The surface of Ferredoxin III, from Pseudomonadota, that the binder covered was a patch of nonpolar side chains edged with charge. Ferredoxins are small iron-sulfur proteins that carry electrons. The binder was a nanobody, a single antibody domain that reaches its target mainly through three loops, CDR1 to CDR3.

Target sequence, possibly one domain of the full protein: MQTQTRDGRAWTPDYLLAIDARVCIGCGRCYKVCGRGVMTLMGVTDEDELVDPDEDDIERKVMALVDAGACIGCGACARVCPTNCQRHGAA
Starting nanobody sequence: QVQLVESGGGLVQAGGSLRLSCAASGIEILFIYMAWYRQDPGKQRALVARINILGSTKYDDSVKGRFTISRDNAKNTVHLQMNSLKPEDTAVYYCNAGYDYGPLSYWGQGTQVTVSS

This is the structural model for those sequences.
């Protein structure tokens, strides 16, 4: 799939395909820049269970994909991510 | 397109073992949960075992200690090792996968497990 800039230059979407929860630090930068509801913050318990980030006994937070189909492939999340936890590609 | 293909079902005597496999294509299992469900005749599918993206597992109480779910990320395959099988374990077993907190999930076509007395 290919789109164009306002002046007609070719542009190819680079979709968010995966977030590696073992590498993600839960900073939320991707969520802030996206705005489309593609990913969300989750809590991780000491038993490696994914729970609501407001639960009491969480050990850490991670970003998780929740609606990959809402991604338009703009690449903004990759540009702000401080780790190598994200994988992007063609649909 | 995402596909899940189960294998390893069959007929086994009570006390025996089977190993179910679910091969995924079109998606990398490292980034999704994987689960096994079973369906008894006339009933809805029920969770048997689940492994999340961090490797945490959950089991139905009736199979704890007898069944083990595991992933082989290199082969993009999930397994269900079924030991000490009972006639009550007879069902169609389905592989299920998806994102832990999203609406999107995928299902295989199922594999029959039959445990005779």
């Amino acid at each position: 799939m290919q789109t164009q800039t306002r002046d007609g230059r070719a542009w190819t979407p680079d979709y968010l395909l995966a977030i590696d929860a073992r590498v993600c630090i839960g900073c939320g930068r991707c969520y802030k820049v996206c705005g489309r509801g593609v990913m969300t913050l989750m809590g991780v318990t000491d038993e490696d269970e994914l729970v609501d980030p407001d639960e009491d006994d969480i050990e850490r937070k991670v970003m998780a994909l929740v609606d990959a189909g809402a991604c338009i492939g703009c690449g903004a999340c990759a540009r702000v991510c401080p780790t190598n936890c994200q994988r992007h590609g063609a649909a | 397109q995402v596909q899940l293909v189960e294998s390893g079902g069959g007929l086994v005597q009570a006390g025996g073992s089977l190993r179910l496999s679910c091969a995924a294509s079109g998606i990398e299992i490292l980034f999704i949960y994987m689960a096994w469900y079973r369906q008894d005749p006339g009933k809805q599918r029920a969770l048997v075992a689940r492994i999340n993206i961090l490797g945490s597992t959950k089991y139905d109480d009736s199979v704890k200690g007898r069944f083990t779910i595991s992933r082989d990320n290199a082969k993009n395959t999930v397994h269900l090792q079924m030991n000490s099988l009972k006639p009550e374990d007879t069902a169609v077993y389905y592989c299920n996968a998806g994102y832990d907190y999203g609406p999107l999930s995928y299902w295989g076509q199922g594999t029959q497990v039959t445990v005779s007395s």

Residues were numbered sequentially along each chain. Structures and outcomes alike were computed, not measured: they are what a structure prediction model expects, and real binding may differ.

In the starting model, CDR1 of the binder placed Glu28 in a salt bridge with target Arg87, Leu30 against Arg22, and Phe31 against Ala18, Ile19 and Asp20. In CDR2, Ile53 and Leu54 covered Ala21 and Leu50, with Leu54 also reaching Val44 and Asp48, while the side chains of Asn52 and Ser56 hydrogen-bonded to the backbone of Asp48 and Glu47. In CDR3, Tyr99 met Leu65, Asp100 met Leu50, and Tyr101 met Met42 and Leu50. The starting design was the first parent, and a variant took over that role only when it was superior.

The first variant carried the substitutions F31P, N52V and L54M. They replaced the aromatic contact with Ala18, Ile19 and Asp20, the side-chain hydrogen bond to the Asp48 backbone, and the nonpolar contact with Ala21, Val44, Asp48 and Leu50. The variant was inferior by the score, by a wide margin, and the model gave no placement reliable enough to read new contacts from. One likely factor is that Val cannot form the hydrogen bond that Asn52 made, but the three effects were not separated.

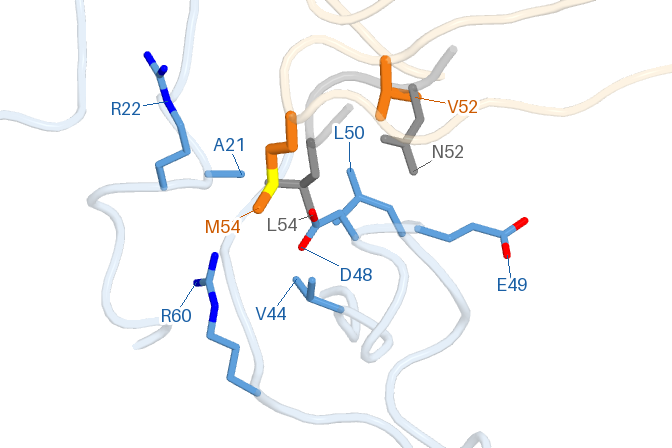
N52V and L54M, with the old side chains in gray, the new ones in orange, and target residues including Ala21, Val44, Asp48 and Leu50 in blue. Only one of the repeated predictions is pictured each time, with dashes for its possible hydrogen bonds; the description keeps to bonds found in a majority of the models.

The next variant carried L54M alone, so that only the Leu54 contacts with Ala21, Val44, Asp48 and Leu50 were at stake. It was computed to be unfavorable, plainly though less severely than the triple variant. No trustworthy pose showed where Met54 went. Met is nonpolar too, so polarity is not the explanation; its longer, unbranched chain may have fitted this spot less well.

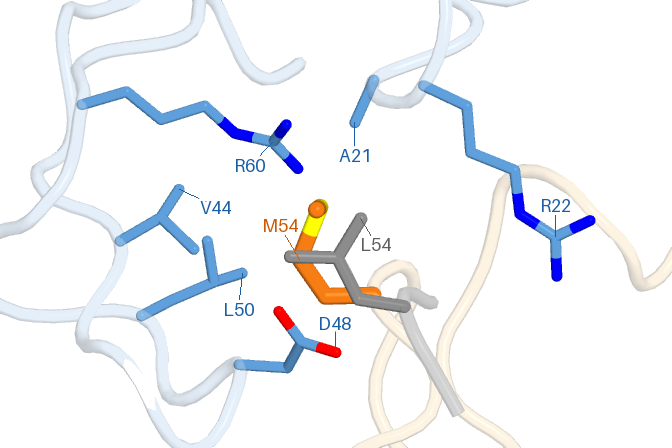
L54M beside target residues Ala21, Arg22, Val44, Asp48, Leu50 and Arg60.

L54H put an imidazole ring at the same position, in place of the side chain that covered Ala21, Val44, Asp48 and Leu50. By the score this variant was far inferior to the parent. The new contacts could not be assigned with confidence. A polar ring was probably a poor exchange for Leu beside Ala21, Val44 and Leu50.

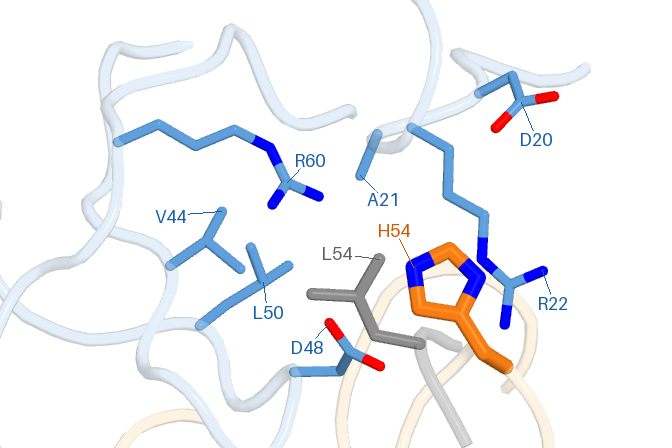
L54H beside target residues Asp20, Ala21, Val44, Asp48 and Leu50.

Another variant combined I53E, L54Q and Y99G. In the parent, Ile53 touched Ala21 and Leu50, Leu54 covered its four-residue patch, and Tyr99 lay on Leu65. The combination was computed to be strongly unfavorable, and its binding pose was too uncertain to interpret. All three substitutions removed nonpolar or aromatic surface, which probably contributed, though their shares are unknown.

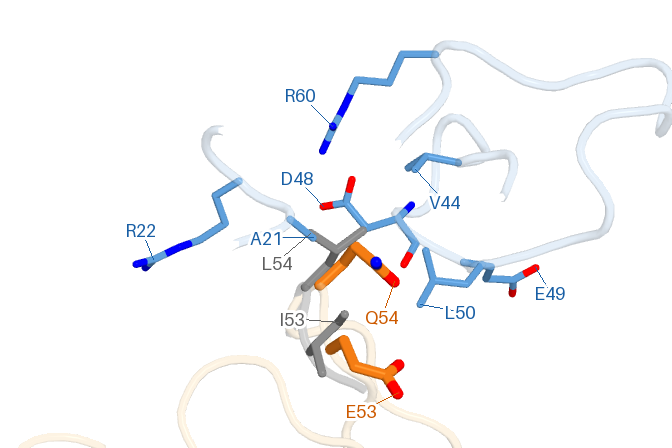
I53E and L54Q, laid onto the parent's pose, near target residues Ala21, Val44, Asp48, Glu49 and Leu50.

F31L exchanged the aromatic ring that rested on Ala18, Ile19 and Asp20 for a smaller, branched side chain. This variant was superior by the score, by a clear margin, and became the parent; F31L was carried forward. Leu31 kept Ala18 and Asp20, gave up Ile19 and gained Arg87. Elsewhere, binder Arg50 formed a salt bridge with Glu49 and Ser56 hydrogen-bonded to Glu49, while Tyr101 lost its hydrogen bond to the Leu50 backbone. The smaller side chain may simply have suited the site better.

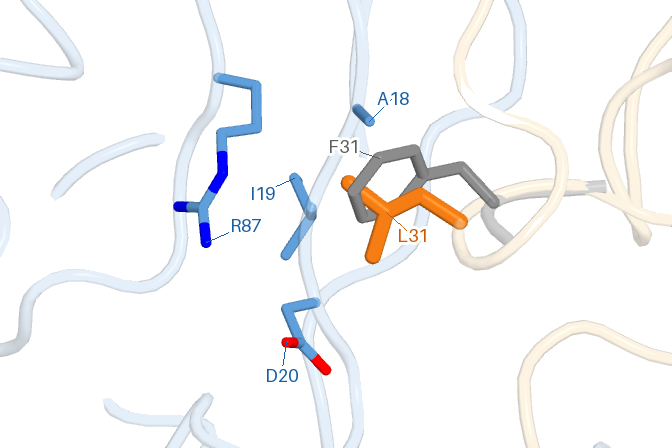
F31L beside target residues Ala18, Ile19, Asp20 and Arg87.

E28I and N52D were then tried together. In the new parent, Glu28 made only slight contact with Arg87, and Asn52 still held the Asp48 backbone through its side chain. The variant was far inferior by the score, with no dependable pose. Replacing Glu28 removed a negative charge near Arg87, and N52D added one near Asp48; both changes run against simple electrostatics, but neither was tested alone.

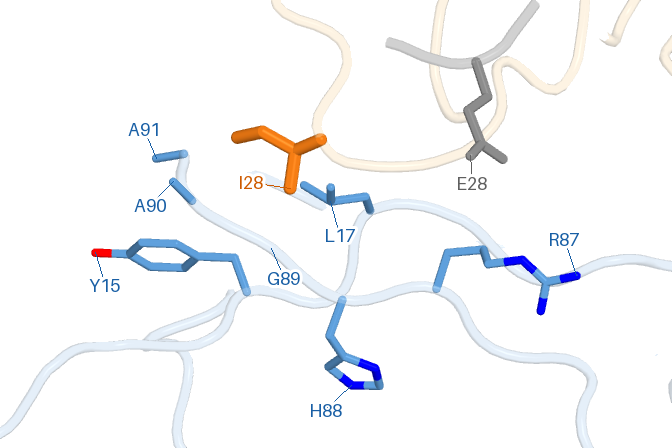
E28I, laid onto the parent's pose, near target residues Leu17, Arg87, His88 and Ala90.

G55S and Y101R formed the next variant. Gly55 had no lasting contact with the target, whereas Tyr101 rested on Met42 and Val66. The pair was computed to be highly unfavorable, and the model could not place it reliably. The charge of Arg may have been a poor match for nonpolar Met42 and Val66, although G55S cannot be excluded as a cause.

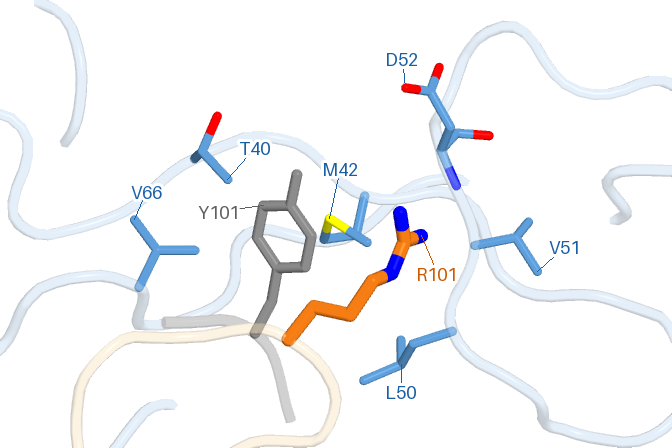
Y101R, laid onto the parent's pose, near target residues Met42, Leu50, Asp52 and Val66.

N52Y and L104G followed. Asn52 supplied the hydrogen bond to the Asp48 backbone, and Leu104 lightly touched Ala68 and Gly69. By a large margin, the variant was inferior by the score. Its contacts remained unresolved. Tyr is much larger than Asn and may not have fitted in its place, but the loss of the Leu104 side chain came in the same step.

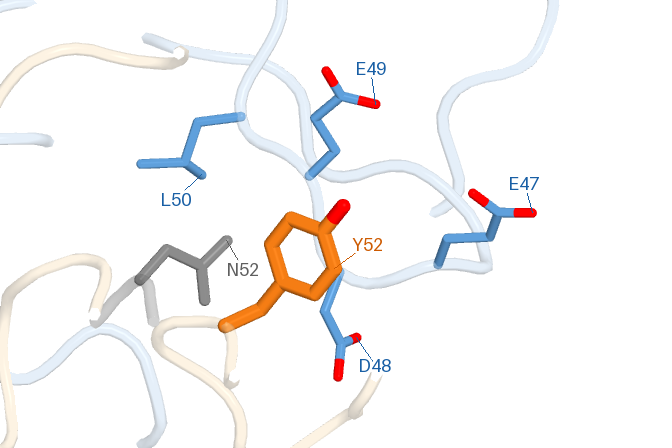
N52Y beside target residues Glu47, Asp48, Glu49 and Leu50.

Y99H altered a side chain that, in the parent, hydrogen-bonded to the Leu17 backbone and lay on Leu65 and Ala68. The variant was level with the parent by the score, and the parent stood. His99 kept only Leu65, while Tyr101 gained contact with Leu50 and a hydrogen bond to its backbone. Those gains may have offset what was lost at position 99.

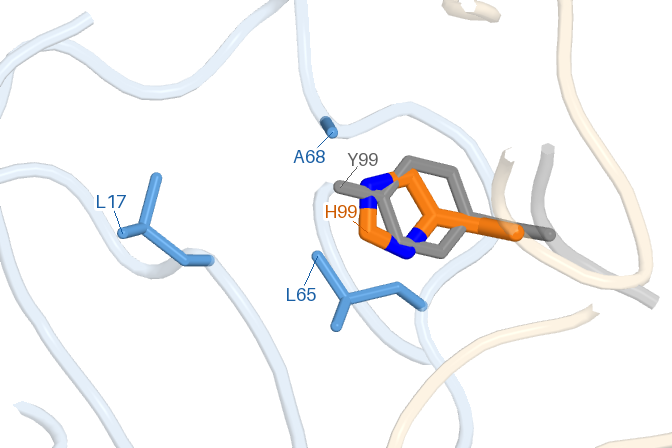
Y99H beside target residues Leu17, Leu65 and Ala68.

L31V, I53F and Y99M were introduced together. Leu31 had touched Ala18, Asp20 and Arg87; Ile53, Ala21 and Leu50; and Tyr99, Leu65 and Ala68, along with the Leu17 backbone. The variant was computed to be much less favorable than the parent, and no clear pose emerged. All three new side chains were nonpolar, so the result probably reflects size or shape, or the lost Tyr99 hydrogen bond, but the contacts do not say which.

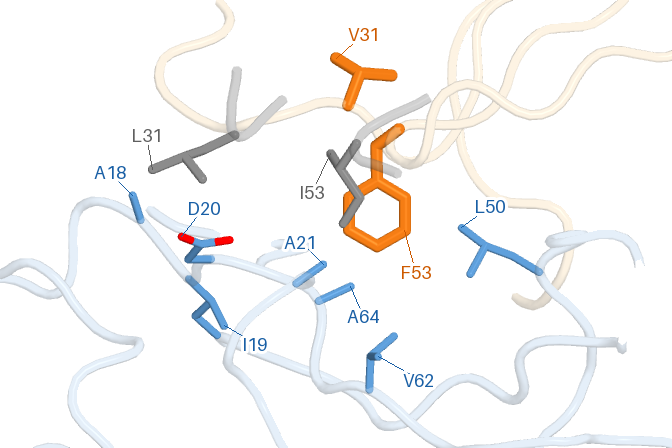
L31V and I53F near target residues Ala18, Asp20, Ala21 and Leu50.

L30K and T57I came next. Leu30 had lain against Arg22, and Thr57 had barely reached Glu49. This variant was superior by the score, by a large margin, and became the parent, with both substitutions joining F31L. Lys30 now hydrogen-bonded to Arg22 through its own backbone, and Ile57 had no steady contact with the target. Elsewhere, Ile27 settled on Leu17, Asn52 added a hydrogen bond to Glu49, and the backbone of Leu54 hydrogen-bonded to Arg22. These modest changes do not fully explain so large a gain, nor do they divide it between the two substitutions.

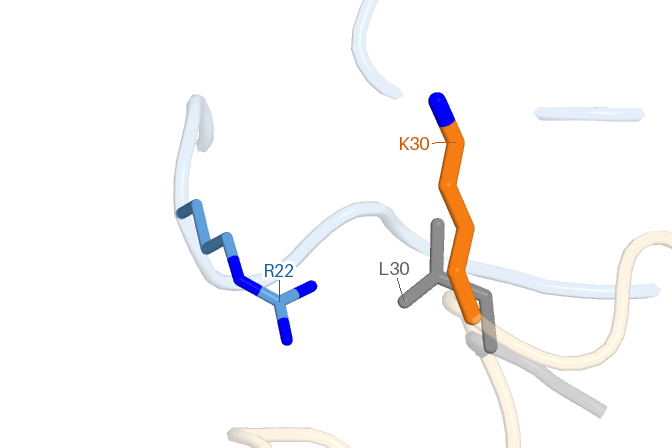
L30K beside target residue Arg22.

D100E lengthened an acidic side chain that had rested on Leu50. By the score, the variant was neither superior nor inferior to any meaningful degree, so the parent was kept. Glu100 came near Glu49, a pairing of like charges, and Leu54 lost both its contact with Leu50 and its backbone hydrogen bond to Arg22. Why these apparent losses carried no penalty is not evident from the contacts.

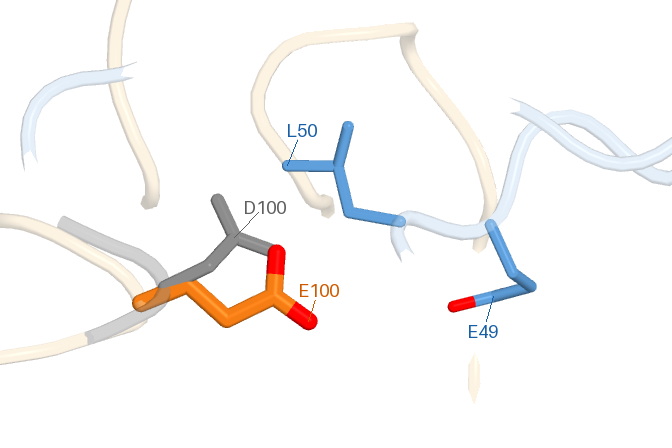
D100E beside target residues Glu49 and Leu50.

G55D, D100E and Y101K were combined. Gly55 had only grazed Arg22, Asp100 lay on Leu50, and Tyr101 covered Met42 and Val66. The variant was computed to be about as favorable as the parent and did not replace it. Asp55 formed a salt bridge with Arg22, Ile53 gained a backbone hydrogen bond to Arg22, and Leu54 touched Arg22 as well. Binder Arg71 no longer sat near the like-charged Arg22. Against this, Lys101 kept Val66 but lost Met42, Leu54 lost Leu50, and Asn52 lost its hydrogen bond to Glu49. The new salt bridge may have been offset by these losses.

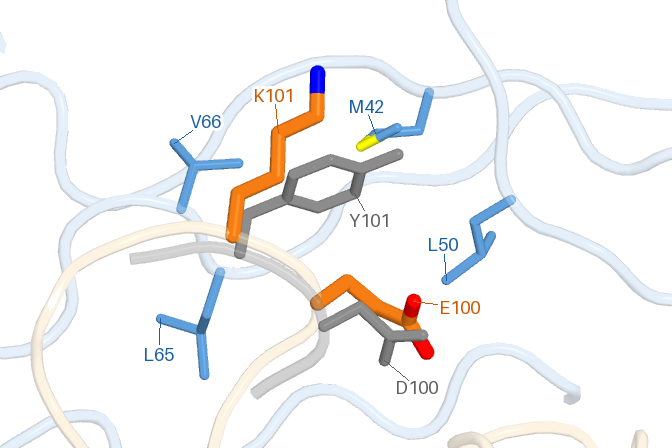
D100E and Y101K near target residues Met42, Leu50, Leu65 and Val66.

R50H, N52T and S56L changed three polar positions in CDR2. Arg50 had paired with Glu49, Asn52 had bonded to the Asp48 backbone and to Glu49, and Ser56 had bonded to the Glu47 backbone and to Glu49 while touching Asp48. The variant was far inferior by the score, and its interface could not be modelled with confidence. Leu56 could not replace the hydrogen bonds of Ser56, which is one probable contribution among three.

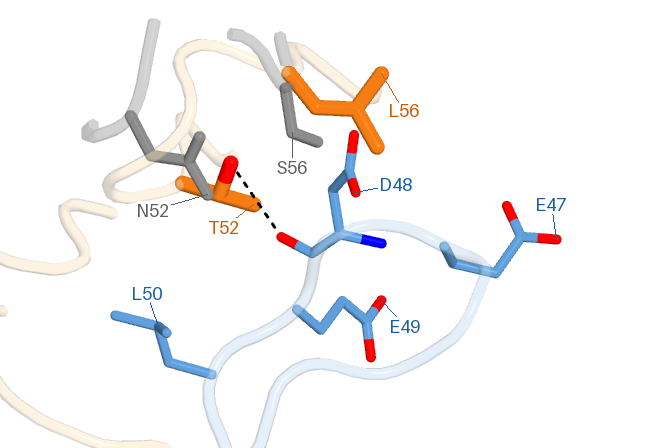
N52T and S56L near target residues Glu47, Asp48, Glu49 and Leu50.

G55D, D100E and Y101F again joined changes at positions 55, 100 and 101, where Gly55 grazed Arg22, Asp100 met Leu50, and Tyr101 met Met42 and Val66. The variant was computed to be more favorable than the parent, by a clear margin, and replaced it; all three substitutions were carried forward. Asp55 paired with Arg22 as before, and Glu100 again sat near Glu49. Phe101 covered Met42, Leu50 and Val66. The other shifts matched those seen with Lys101, so the two variants differed by design only at position 101. There, a nonpolar aromatic ring probably suited the nonpolar patch better than a charged chain.

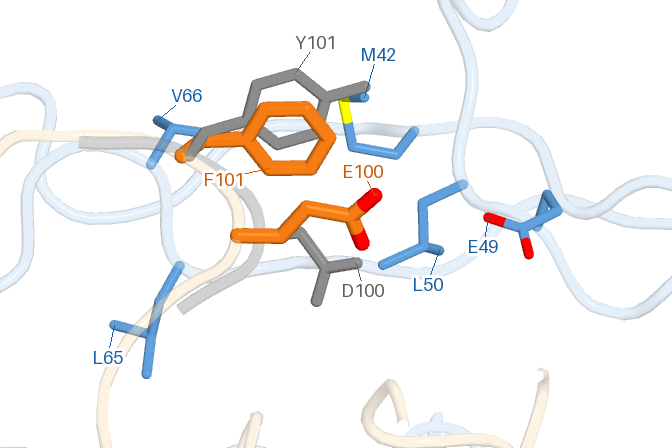
D100E and Y101F near target residues Met42, Glu49, Leu50 and Val66.

I27L and L54V paired two small changes between nonpolar residues. Ile27 had rested on Leu17, and Leu54 on Ala21, Arg22, Val44 and Asp48. The variant was inferior by the score, and heavily so. Leu27 still touched Leu17, but Val54 retained only Asp48. The backbone hydrogen bond to Arg22 passed from Ile53 to Lys30, and Leu104 lost Gly69. The shorter Val probably left much of the Leu54 patch uncovered.

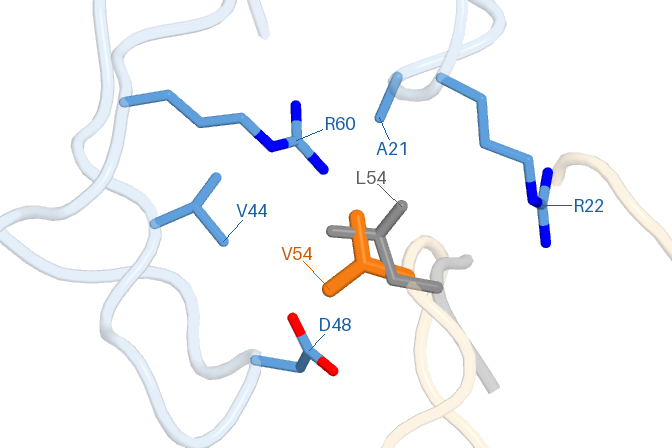
L54V beside target residues Ala21, Arg22, Val44, Asp48 and Arg60.

E28R, Y99L and G102Y were tried together. Glu28 was again in a salt bridge with Arg87, Tyr99 covered Leu17, Leu65 and Ala68 while bonding to the Leu17 backbone, and Gly102 made slight contact with Val66. The combination was computed to be severely unfavorable, with no pose firm enough to describe. E28R would have set one positive charge against another at Arg87, a likely though unisolated cause.

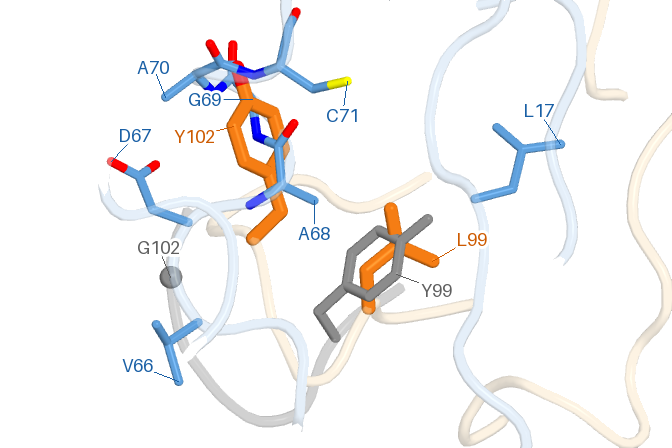
Y99L and G102Y, laid onto the parent's pose, near target residues Leu17, Val66, Ala68 and Gly69.

L54Y and Y99I exchanged the Leu that covered Ala21, Arg22, Val44 and Asp48, and the Tyr that held Leu17, Leu65 and Ala68. By the score, this variant fell far below the parent. Tyr54 actually reached more of the target, adding Leu50 and Arg60 and hydrogen-bonding to Arg60 and the Ala21 backbone. Ile99 kept only Leu65, Phe101 lost Val66, and Leu104 lost Gly69. The added contacts at position 54 evidently did not compensate, and the model does not show why.

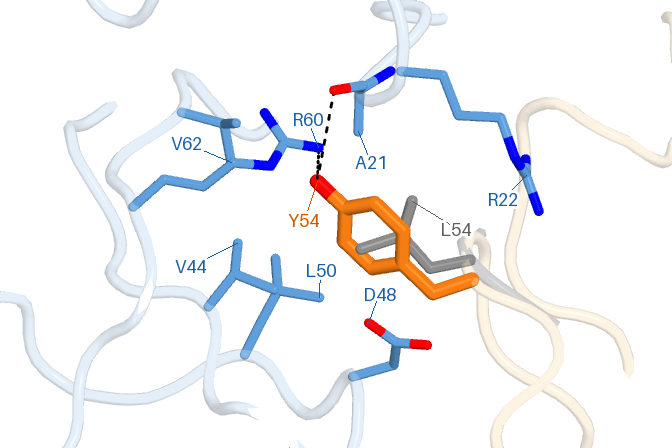
L54Y beside target residues Ala21, Arg22, Val44, Asp48, Leu50 and Arg60.

I27W, L54Y and S56K affected the contact with Leu17, the Leu54 patch, and the Ser56 hydrogen bonds to Glu47 and Glu49. The variant was far inferior by the score, and the model was unsure of its placement. Each new side chain was larger than the one it replaced, so crowding is a plausible reason, though the individual effects were not resolved.

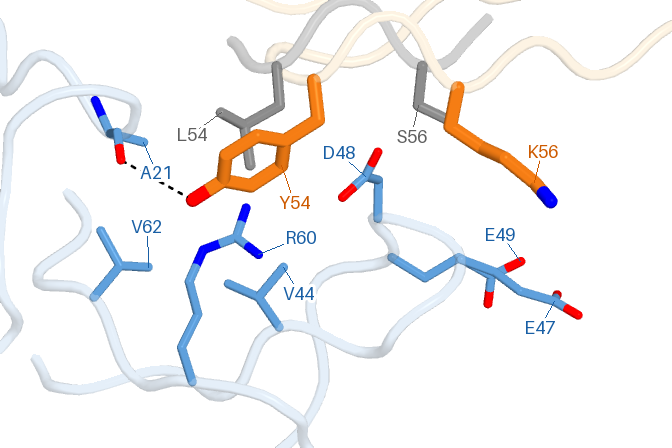
L54Y and S56K near target residues Ala21, Val44, Glu47, Asp48 and Glu49.

The overall best was therefore the variant carrying L30K, F31L, G55D, T57I, D100E and Y101F. It was far superior to the starting design by the score, and its predicted interface was a confident one.

Final nanobody sequence: QVQLVESGGGLVQAGGSLRLSCAASGIEIKLIYMAWYRQDPGKQRALVARINILDSIKYDDSVKGRFTISRDNAKNTVHLQMNSLKPEDTAVYYCNAGYEFGPLSYWGQGTQVTVSS

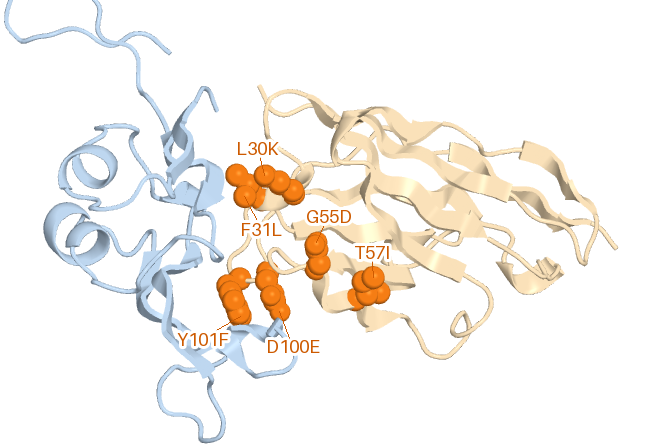
The whole final complex, with the target in pale blue, the nanobody in pale orange, and the side chains that differ from the starting design as orange spheres.

Taken together, the predictions favored a binder that set a compact nonpolar core on this target and surrounded it with well-matched polar groups. Position 54 was the most clearly defined. Leu was preferred there, over Ala21, Arg22, Val44 and Asp48; Met and His were each unfavorable alone, and every combination that replaced Leu54 also lost. Greater reach did not help, as Tyr54 showed. Ile53, on Ala21 and Leu50, was best left alone, although Glu and Phe were tested there only in company.

At position 31, a medium-sized nonpolar side chain was favored, with Leu better than Phe; Pro and Val appeared only in losing combinations. Position 101 called for a nonpolar aromatic ring over Met42, Leu50 and Val66, and Phe outdid Lys in otherwise identical variants. Tyr99 seemed useful against Leu17, Leu65 and Ala68, yet His was tolerated, so its hydrogen bond was not indispensable.

Charge had to match the target. The models supported an acidic residue at position 28 facing Arg87, another at position 55 facing Arg22, and Arg50 facing Glu49, though none of these was tested in isolation. Asn52 and Ser56 were best kept as small polar side chains that could bond to the backbone of Asp48 and Glu47; all their replacements lost, always alongside other changes. At position 100, Asp and Glu were nearly interchangeable. L30K and T57I were worth keeping as a pair, with their separate contributions unknown. The predictions advised against bulk or lost hydrogen bonds at position 52, positive charge facing Arg87, and any exchange of Leu54 made merely to gain contacts.